# Minibinder mutations against a globin-sensor domain-containing protein from Thermofilaceae

Target sequence: MQEEILAEVVREGEVAFRLLGLTSSEVGRLQSLAPSILEREEEIVSSTLEAIKKMPETSSILQDESAELGLRMVLESLLTFLFMGDYGREHAETAFRAGLAFIQLGLSEGILVGSVGHLVGEAARFLDSPTDVPALVKAAYWNLAVVLHAYQHLRMFIIREAAGISGKVLDRLVKLYTAQVLEKMGVKIHS

Starting binder sequence: MKKKELTKKERKEAKKIWKKYIRLIKKLFDGGGGFVEMALLRKEFKKELKEFYKKWDKDNKREK

The two are predicted to dock like this:
């Protein structure tokens, strides 16, 4: 993995962390809940995995036993990130790798976002107090911000390689032509 | 049963277990480790974490 890519991921994680306002107390609170949540890991992860498997978009992909095992391992990692995470460099780098694993499995960003949401919903049943929910929501959105960056990075890398242009040139083209392209697609800003 | 919060010292110890896990998972991703190796690593992590919390938890009631 290129150090430049990982440095970008870490910076995006830092931006998300500042905006979300996760406190040291909230991080510690999630860590105190981790033993009870991880004791229920099989129940939480299996429920989420079964929900994904029922979708027509995933059925052919997940008929493969290796793909199903891979998805289970990624979901277990995400659950651990939600409760044990410290929001540091190594956490961000590994969450980004979980995003790449989703891409490798052939799963869309939509499935990823839904999967994290499903994990959060299932885990919330085992929280000690409703006052733990804001911390869990912040944890979920921080992890999503980092994990989803994998999809954006892969797209930008493919476009740059196929077009033979630098990332700086691509950024300029995006700024120059976005309104024109959206208009050609029939997209209205108010929609 | 009243919930137990980790002290600052205990949180540092839990963080060491987390750091060990995250570094090992990263190495598996980087080194092309298989899903079986990930499962074994995760089993050891959960065991280590459970043993840590048993020392500092109220009679392991949070595990039930």
């Amino acid at each position: 993995m290129q150090e430049e890519i990982l440095a970008e991921v870490v910076r995006e994680g830092e931006v998300a962390f500042r905006l979300l306002g996760l406190t040291s107390s909230e991080v510690g609170r999630l860590q105190s809940l981790a033993p009870s949540i991880l004791e229920r890991e099989e129940e939480i992860v299996s429920s989420t995995l079964e929900a994904i498997k029922k979708m027509p978009e995933t059925s052919s992909i997940l008929q493969d036993e290796s793909a199903e095992l891979g998805l289970r391992m990624v979901l277990e990692s995400l659950l651990t990130f939600l409760f044990m995470g410290d929001y540091g460099r190594e956490h961000a780098e590994t969450a980004f790798r979980a995003g790449l694993a989703f891409i490798q499995l052939g799963l869309s960003e939509g499935i990823l976002v839904g999967s994290v949401g499903h994990l959060v919903g299932e885990a919330a049943r085992f929280l000690d107090s409703p006052t733990d929910v804001p911390a869990l929501v912040k944890a979920a959105y921080w992890n999503l911000a980092v994990v989803l960056h994998a999809y954006q990075h892969l797209r930008m890398f493919i476009i740059r390689e196929a077009a033979g242009i630098s990332g700086k040139v691509l950024d300029r083209l995006v700024k120059l032509y976005t309104a024109q392209v959206l208009e050609k697609m029939g997209v209205k800003i108010h929609s | 049963m009243k919930k137990k919060e980790l002290t600052k010292k205990e949180r540092k110890e839990a963080k060491k277990i987390w750091k060990k896990y995250i570094r090992l998972i990263k190495k598996l991703f980087d080194g092309g480790g298989g899903f079986v190796e990930m499962a074994l690593l995760r089993k050891e992590f959960k065991k280590e974490l459970k043993e840590f919390y048993k020392k500092w938890d109220k009679d392991n009631k949070r595990e039930k």

All structures and binding outcomes described here were predicted computationally, and none was measured in an experiment.

## Binder helix 1 and the N-terminal loop

The first mutant carried R11L in helix 1 of the binder, where Arg11 had hydrogen-bonded to the backbone of target Ser24 and rested against Gly28. It ranked about the same as the starting design, which remained the parent. Leu11 gave up the hydrogen bond and leaned on target Gln31, while binder Leu6 reached target Ser32. The new packing may have offset the lost polar contact.

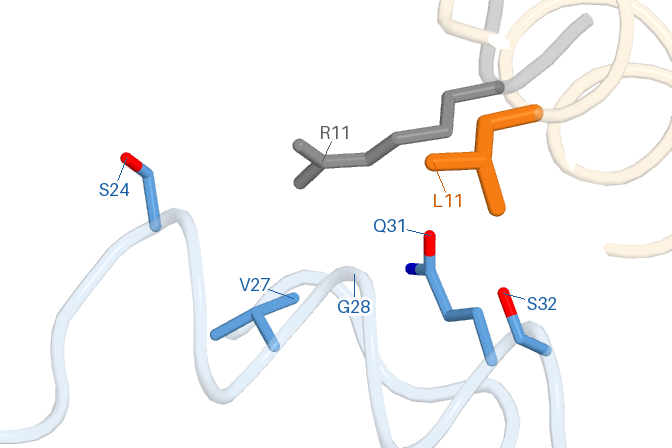
R11L beside target Ser24, Val27, Gly28, Gln31 and Ser32, with the old side chain in gray, the new one in orange and target residues in blue. In every panel, a dashed line is a polar contact in that particular model; some don't hold up in repeat predictions, and the text doesn't count them.

R23W replaced a helix 1 arginine that lay against target Glu90 and formed a salt bridge with it. The ranking hardly moved, and the parent was kept. Trp23 found no stable partner, and binder Lys19 also lost its salt bridge to Glu90, suggesting that these charge pairs contributed little.

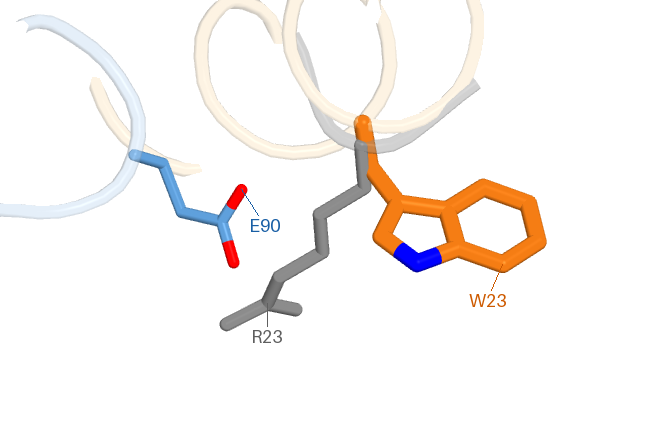
R23W shown with target Glu90.

W18F altered a helix 1 tryptophan that sat against target Thr80, Phe81, Met84, Gly85, Asp86 and His91 and donated a hydrogen bond to Asp86. This mutant ranked better and became the parent. Phe18 touched the same residues without the hydrogen bond. Elsewhere, binder Lys3 hydrogen-bonded to target Ser36, and binder Leu6 and Phe35 met target Gln31 and Ala101, respectively. The smaller ring may have fitted this partly hydrophobic pocket more easily, letting the binder settle against the target.

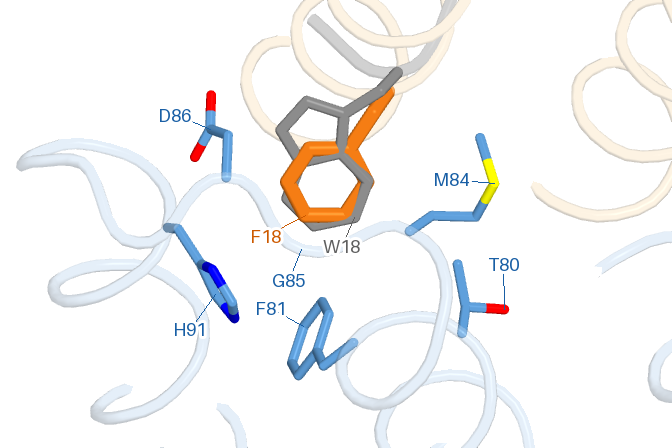
W18F among target Thr80, Phe81, Met84, Gly85, Asp86 and His91.

R23L again removed the arginine paired with target Glu90. The result was level with the parent, and the mutation was not retained. Leu23 still touched Glu90 but could not form a salt bridge. As with tryptophan, the charge at this position appeared dispensable.

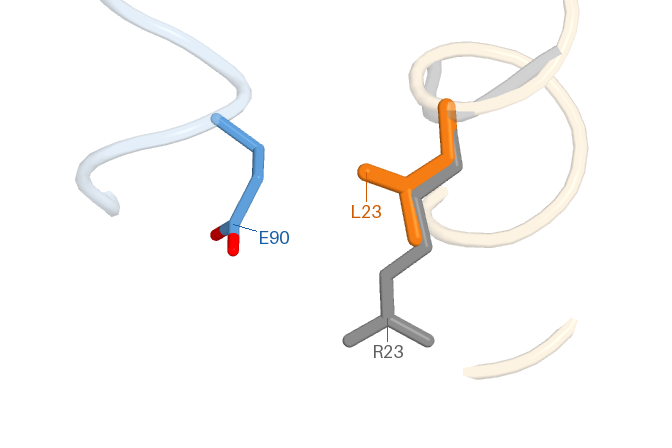
R23L next to target Glu90.

In the N-terminal loop, E5Y replaced a glutamate that only grazed target Arg29 and Ser32. The mutant ranked alongside the parent, which stayed in place. Tyr5 lay against Arg29, but the hydrogen bond from binder Lys3 to target Ser36 disappeared. An added contact from a probably mobile loop seemed to be worth little.

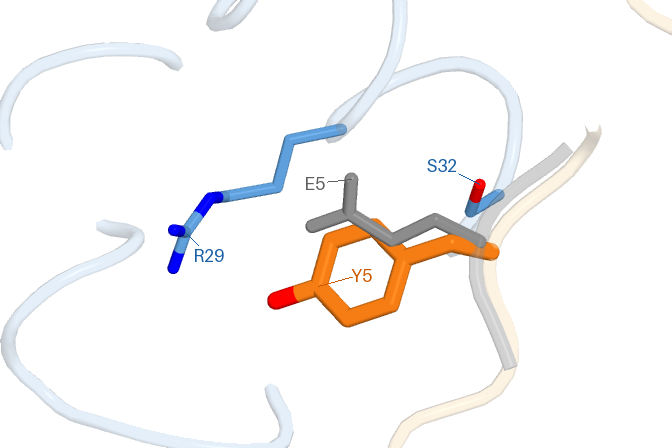
E5Y with target Arg29 and Ser32.

## The target's Met73 region and the binder's N-terminus

M38Y changed a helix 2 methionine whose contact was with target Met73. It ranked far better and was adopted as the parent. Tyr38 kept that contact, extended onto target Glu76 and hydrogen-bonded to it. Binder Tyr21, Phe29 and Asp30 also gained packing against target Thr80, Ala98 and Arg97, respectively, although a few other contacts were lost. Tyrosine probably suited the site because its ring could cover the nonpolar methionine while its hydroxyl reached the neighboring carboxylate.

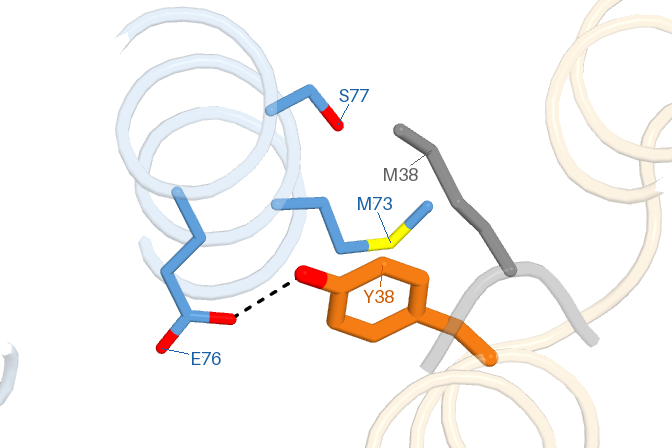
M38Y near target Met73, Glu76 and Ser77.

One turn earlier in helix 2, F35W enlarged a phenylalanine that rested on target Leu69 and Met73. No appreciable change in rank followed, so Phe35 was kept. Trp35 touched Leu69 but no longer Met73, and the larger ring apparently found no additional surface to use.

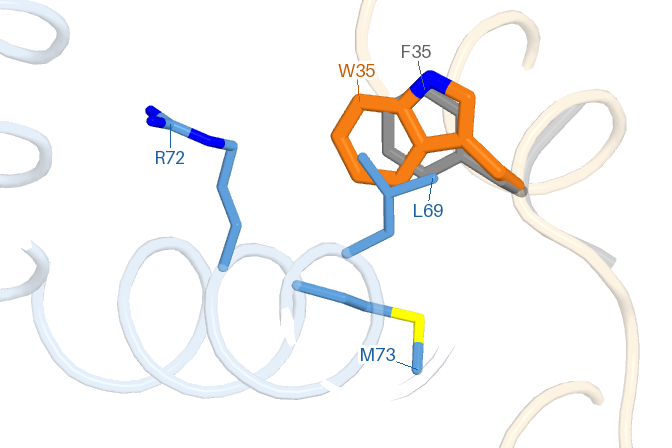
F35W alongside target Leu69, Arg72 and Met73.

E5Q neutralized the loop glutamate, which in this parent brushed target Ser25 and Ser32. It ranked much as the parent did and was set aside. Gln5 made only glancing contact with target Ser25, Gly28 and Arg29. Together with the tyrosine result, this suggested that position 5 was peripheral to the interface.

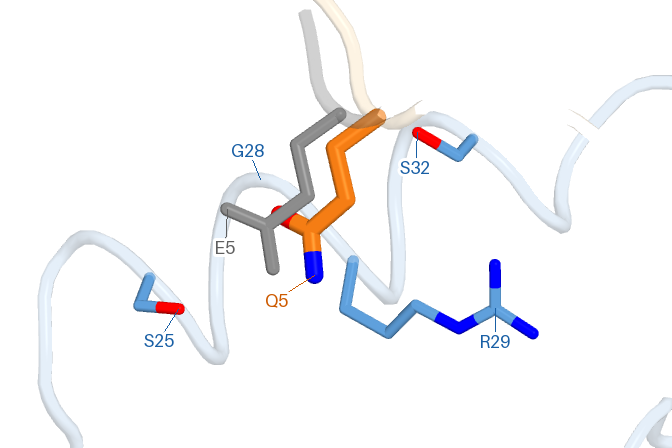
E5Q with target Ser25, Gly28, Arg29 and Ser32.

Y38E substituted an acid for the helix 2 tyrosine that covered target Met73 and Glu76 and hydrogen-bonded to the latter. The mutant ranked worse, and Tyr38 stayed. Glu38 retained only the Met73 contact, and a salt bridge gained between binder Arg42 and target Glu76 did not compensate. The likely costs were the missing ring and hydrogen bond, along with a negative charge placed near Glu76.

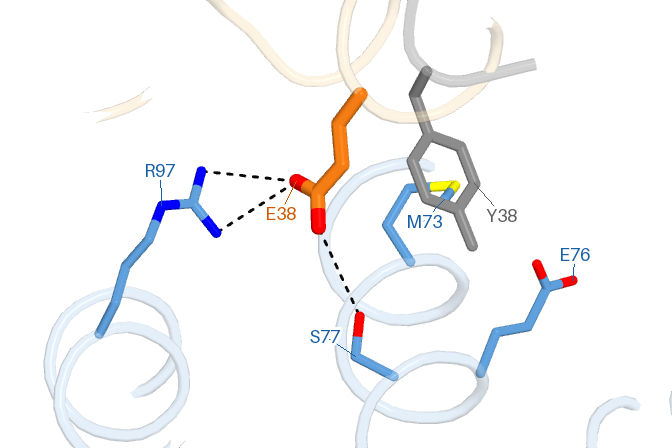
Y38E shown with target Met73, Glu76, Ser77 and Arg97.

Near the N-terminus, K2Y replaced a lysine that made marginal contact with target Arg29, Ser129 and Thr131. Its rank was essentially unchanged, and the parent carried on. Tyr2 settled against target Asp128, but, as at position 5, an aromatic contact from the loop seemed too peripheral to matter.

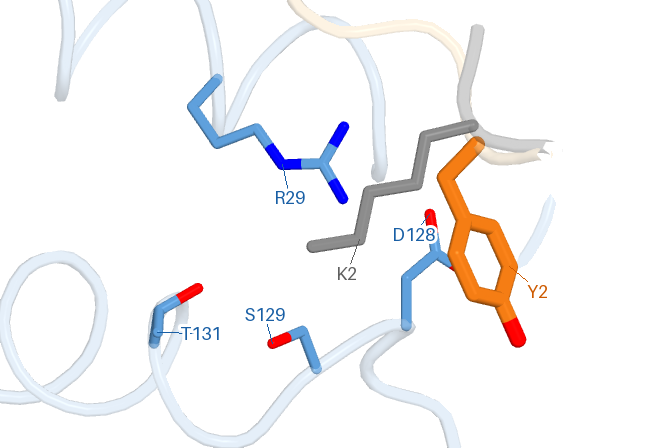
K2Y beside target Arg29, Asp128, Ser129 and Thr131.

## The target surface around Thr80 and Pro35

Y21M exchanged a helix 1 tyrosine that lay against target Thr80. This mutant ranked worse than the parent and was dropped. Met21 still touched Thr80, and binder Ile25 and Leu28 picked up contacts, but binder Leu6, Arg11 and Ile22 lost their packing on target Gln31, Gly28 and Glu90, respectively. The rigid ring may have helped to seat helix 1 in a way that a flexible methionine could not.

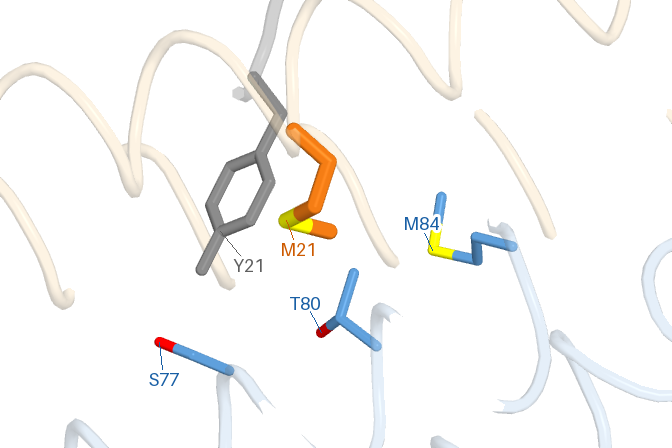
Y21M near target Ser77, Thr80 and Met84.

Further along helix 2, Y53K replaced a tyrosine that rested on target Pro35 and hydrogen-bonded to the backbone of Gln31. The mutant ranked better, making it the new parent. Lys53 kept only the Pro35 contact, while binder Arg11 formed a hydrogen bond to target Gln31, Ala14 packed against that same residue, and Ile17 reached target Met84. Removing the ring may have let helix 1 approach more closely. The positive charge may also have suited nearby target Glu39, although no salt bridge was seen.

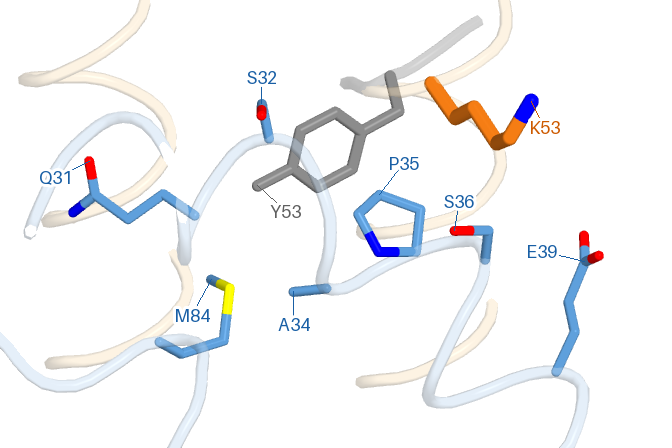
Y53K with target Gln31, Ser32, Ala34, Pro35, Ser36, Glu39 and Met84.

L6F enlarged the loop leucine that nestled against target Gln31 and Ser32. A worse ranking resulted, and the leucine was retained. Phe6 touched both residues and added a backbone hydrogen bond to Ser32, yet the contacts that binder Arg11, Ala14 and Ile17 had just gained were all lost. The bulkier side chain probably nudged this end of helix 1 away from the target.

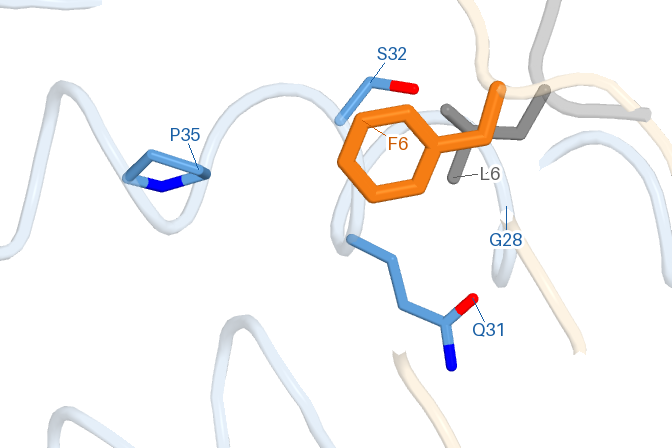
L6F against target Gly28, Gln31, Ser32 and Pro35.

## Target-facing positions on the two binder helices

I22L moved the branch point of a helix 1 side chain that contacted target Phe81, Glu90 and Thr94. The mutant was comparable in rank to the parent and did not replace it. Leu22 kept those contacts and also reached target His91, suggesting that the site accepted either aliphatic shape.

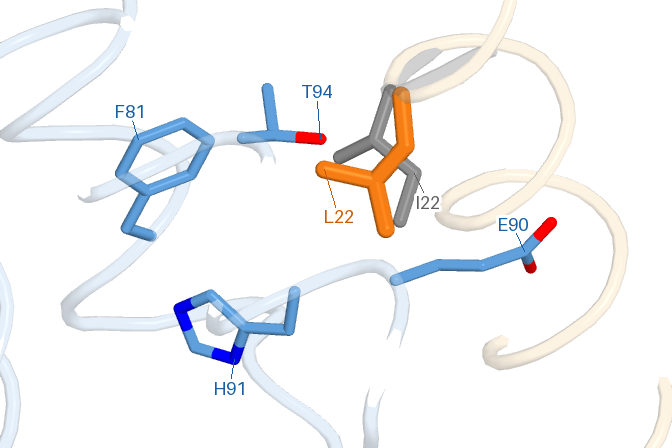
I22L among target Phe81, Glu90, His91 and Thr94.

Y38R put a basic residue in place of the helix 2 tyrosine, which lay on target Met73 and hydrogen-bonded to Glu76. It ranked worse, leaving the parent unchanged. Arg38 touched Met73 but formed no salt bridge with Glu76, despite the complementary charge. Binder Arg11 and Tyr21 also lost contacts with target Gln31 and Ser77, respectively. Since neither charge matched tyrosine, the site appeared to reward the ring and the placement of its hydroxyl.

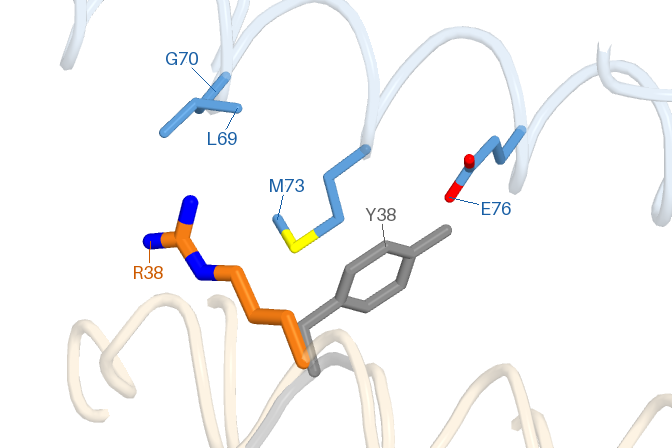
Y38R near target Leu69, Gly70, Met73 and Glu76.

K53M removed the charge from the helix 2 lysine resting on target Pro35. The parent prevailed, as this mutant ranked worse. Met53 preserved the Pro35 contact, so local packing did not explain the difference, although binder Arg11 again lost its hydrogen bond to target Gln31 and Tyr21 its packing on target Ser77. Lysine had outranked both tyrosine and methionine, which suggested that its charge or polarity mattered beyond simple removal of the ring.

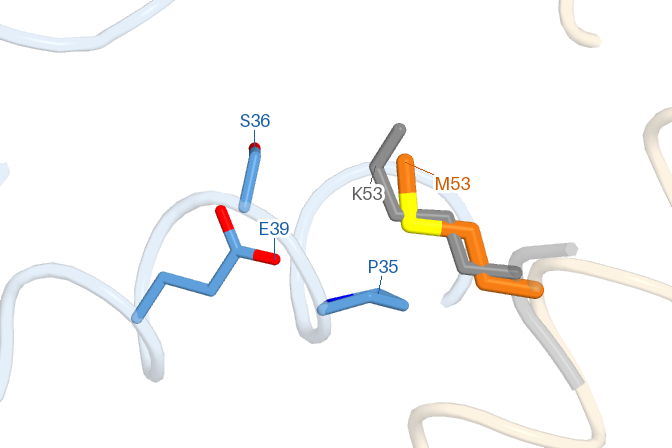
K53M beside target Pro35, Ser36 and Glu39.

## The interface as a whole

The best design carried W18F+M38Y+Y53K. It ranked far better than the starting design, and its interface was predicted with confidence.

Final binder sequence: MKKKELTKKERKEAKKIFKKYIRLIKKLFDGGGGFVEYALLRKEFKKELKEFKKKWDKDNKREK

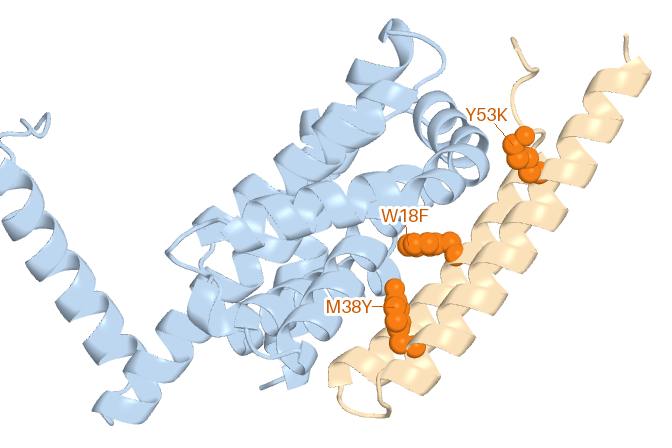
The final complex, with the target in pale blue, the binder in pale orange and side chains that differ from the starting design as orange spheres.

The predictions favored aromatic side chains of a particular size and polarity along the target helix bearing Met73, Glu76, Thr80 and Met84. Binder position 38 did best with tyrosine, which combined packing on target Met73 with a hydrogen bond to Glu76. Position 18 preferred phenylalanine to tryptophan in the pocket around target Phe81 and His91. Position 21 preferred tyrosine to methionine, and in the final model it lay on target Thr80 and hydrogen-bonded to Ser77. At the Pro35 end of the site, lysine was favored at binder position 53 and leucine at position 6.

Isoleucine or leucine served at binder position 22, and phenylalanine or tryptophan at position 35. Binder Phe29, Phe45 and Leu49 supplied further hydrophobic packing, and binder Asp30, Arg42 and Lys46 formed salt bridges with target Arg97 or Glu41, but these positions were never varied.

The changes predicted to weaken binding were glutamate or arginine at binder position 38, methionine at 21 or 53, and the bulkier phenylalanine at 6. The mutations tried at binder positions 2, 5, 11 and 23 made little difference, so the predictions gave no reason to add aromatic residues to the N-terminal loop or to insist on a salt bridge with target Glu90.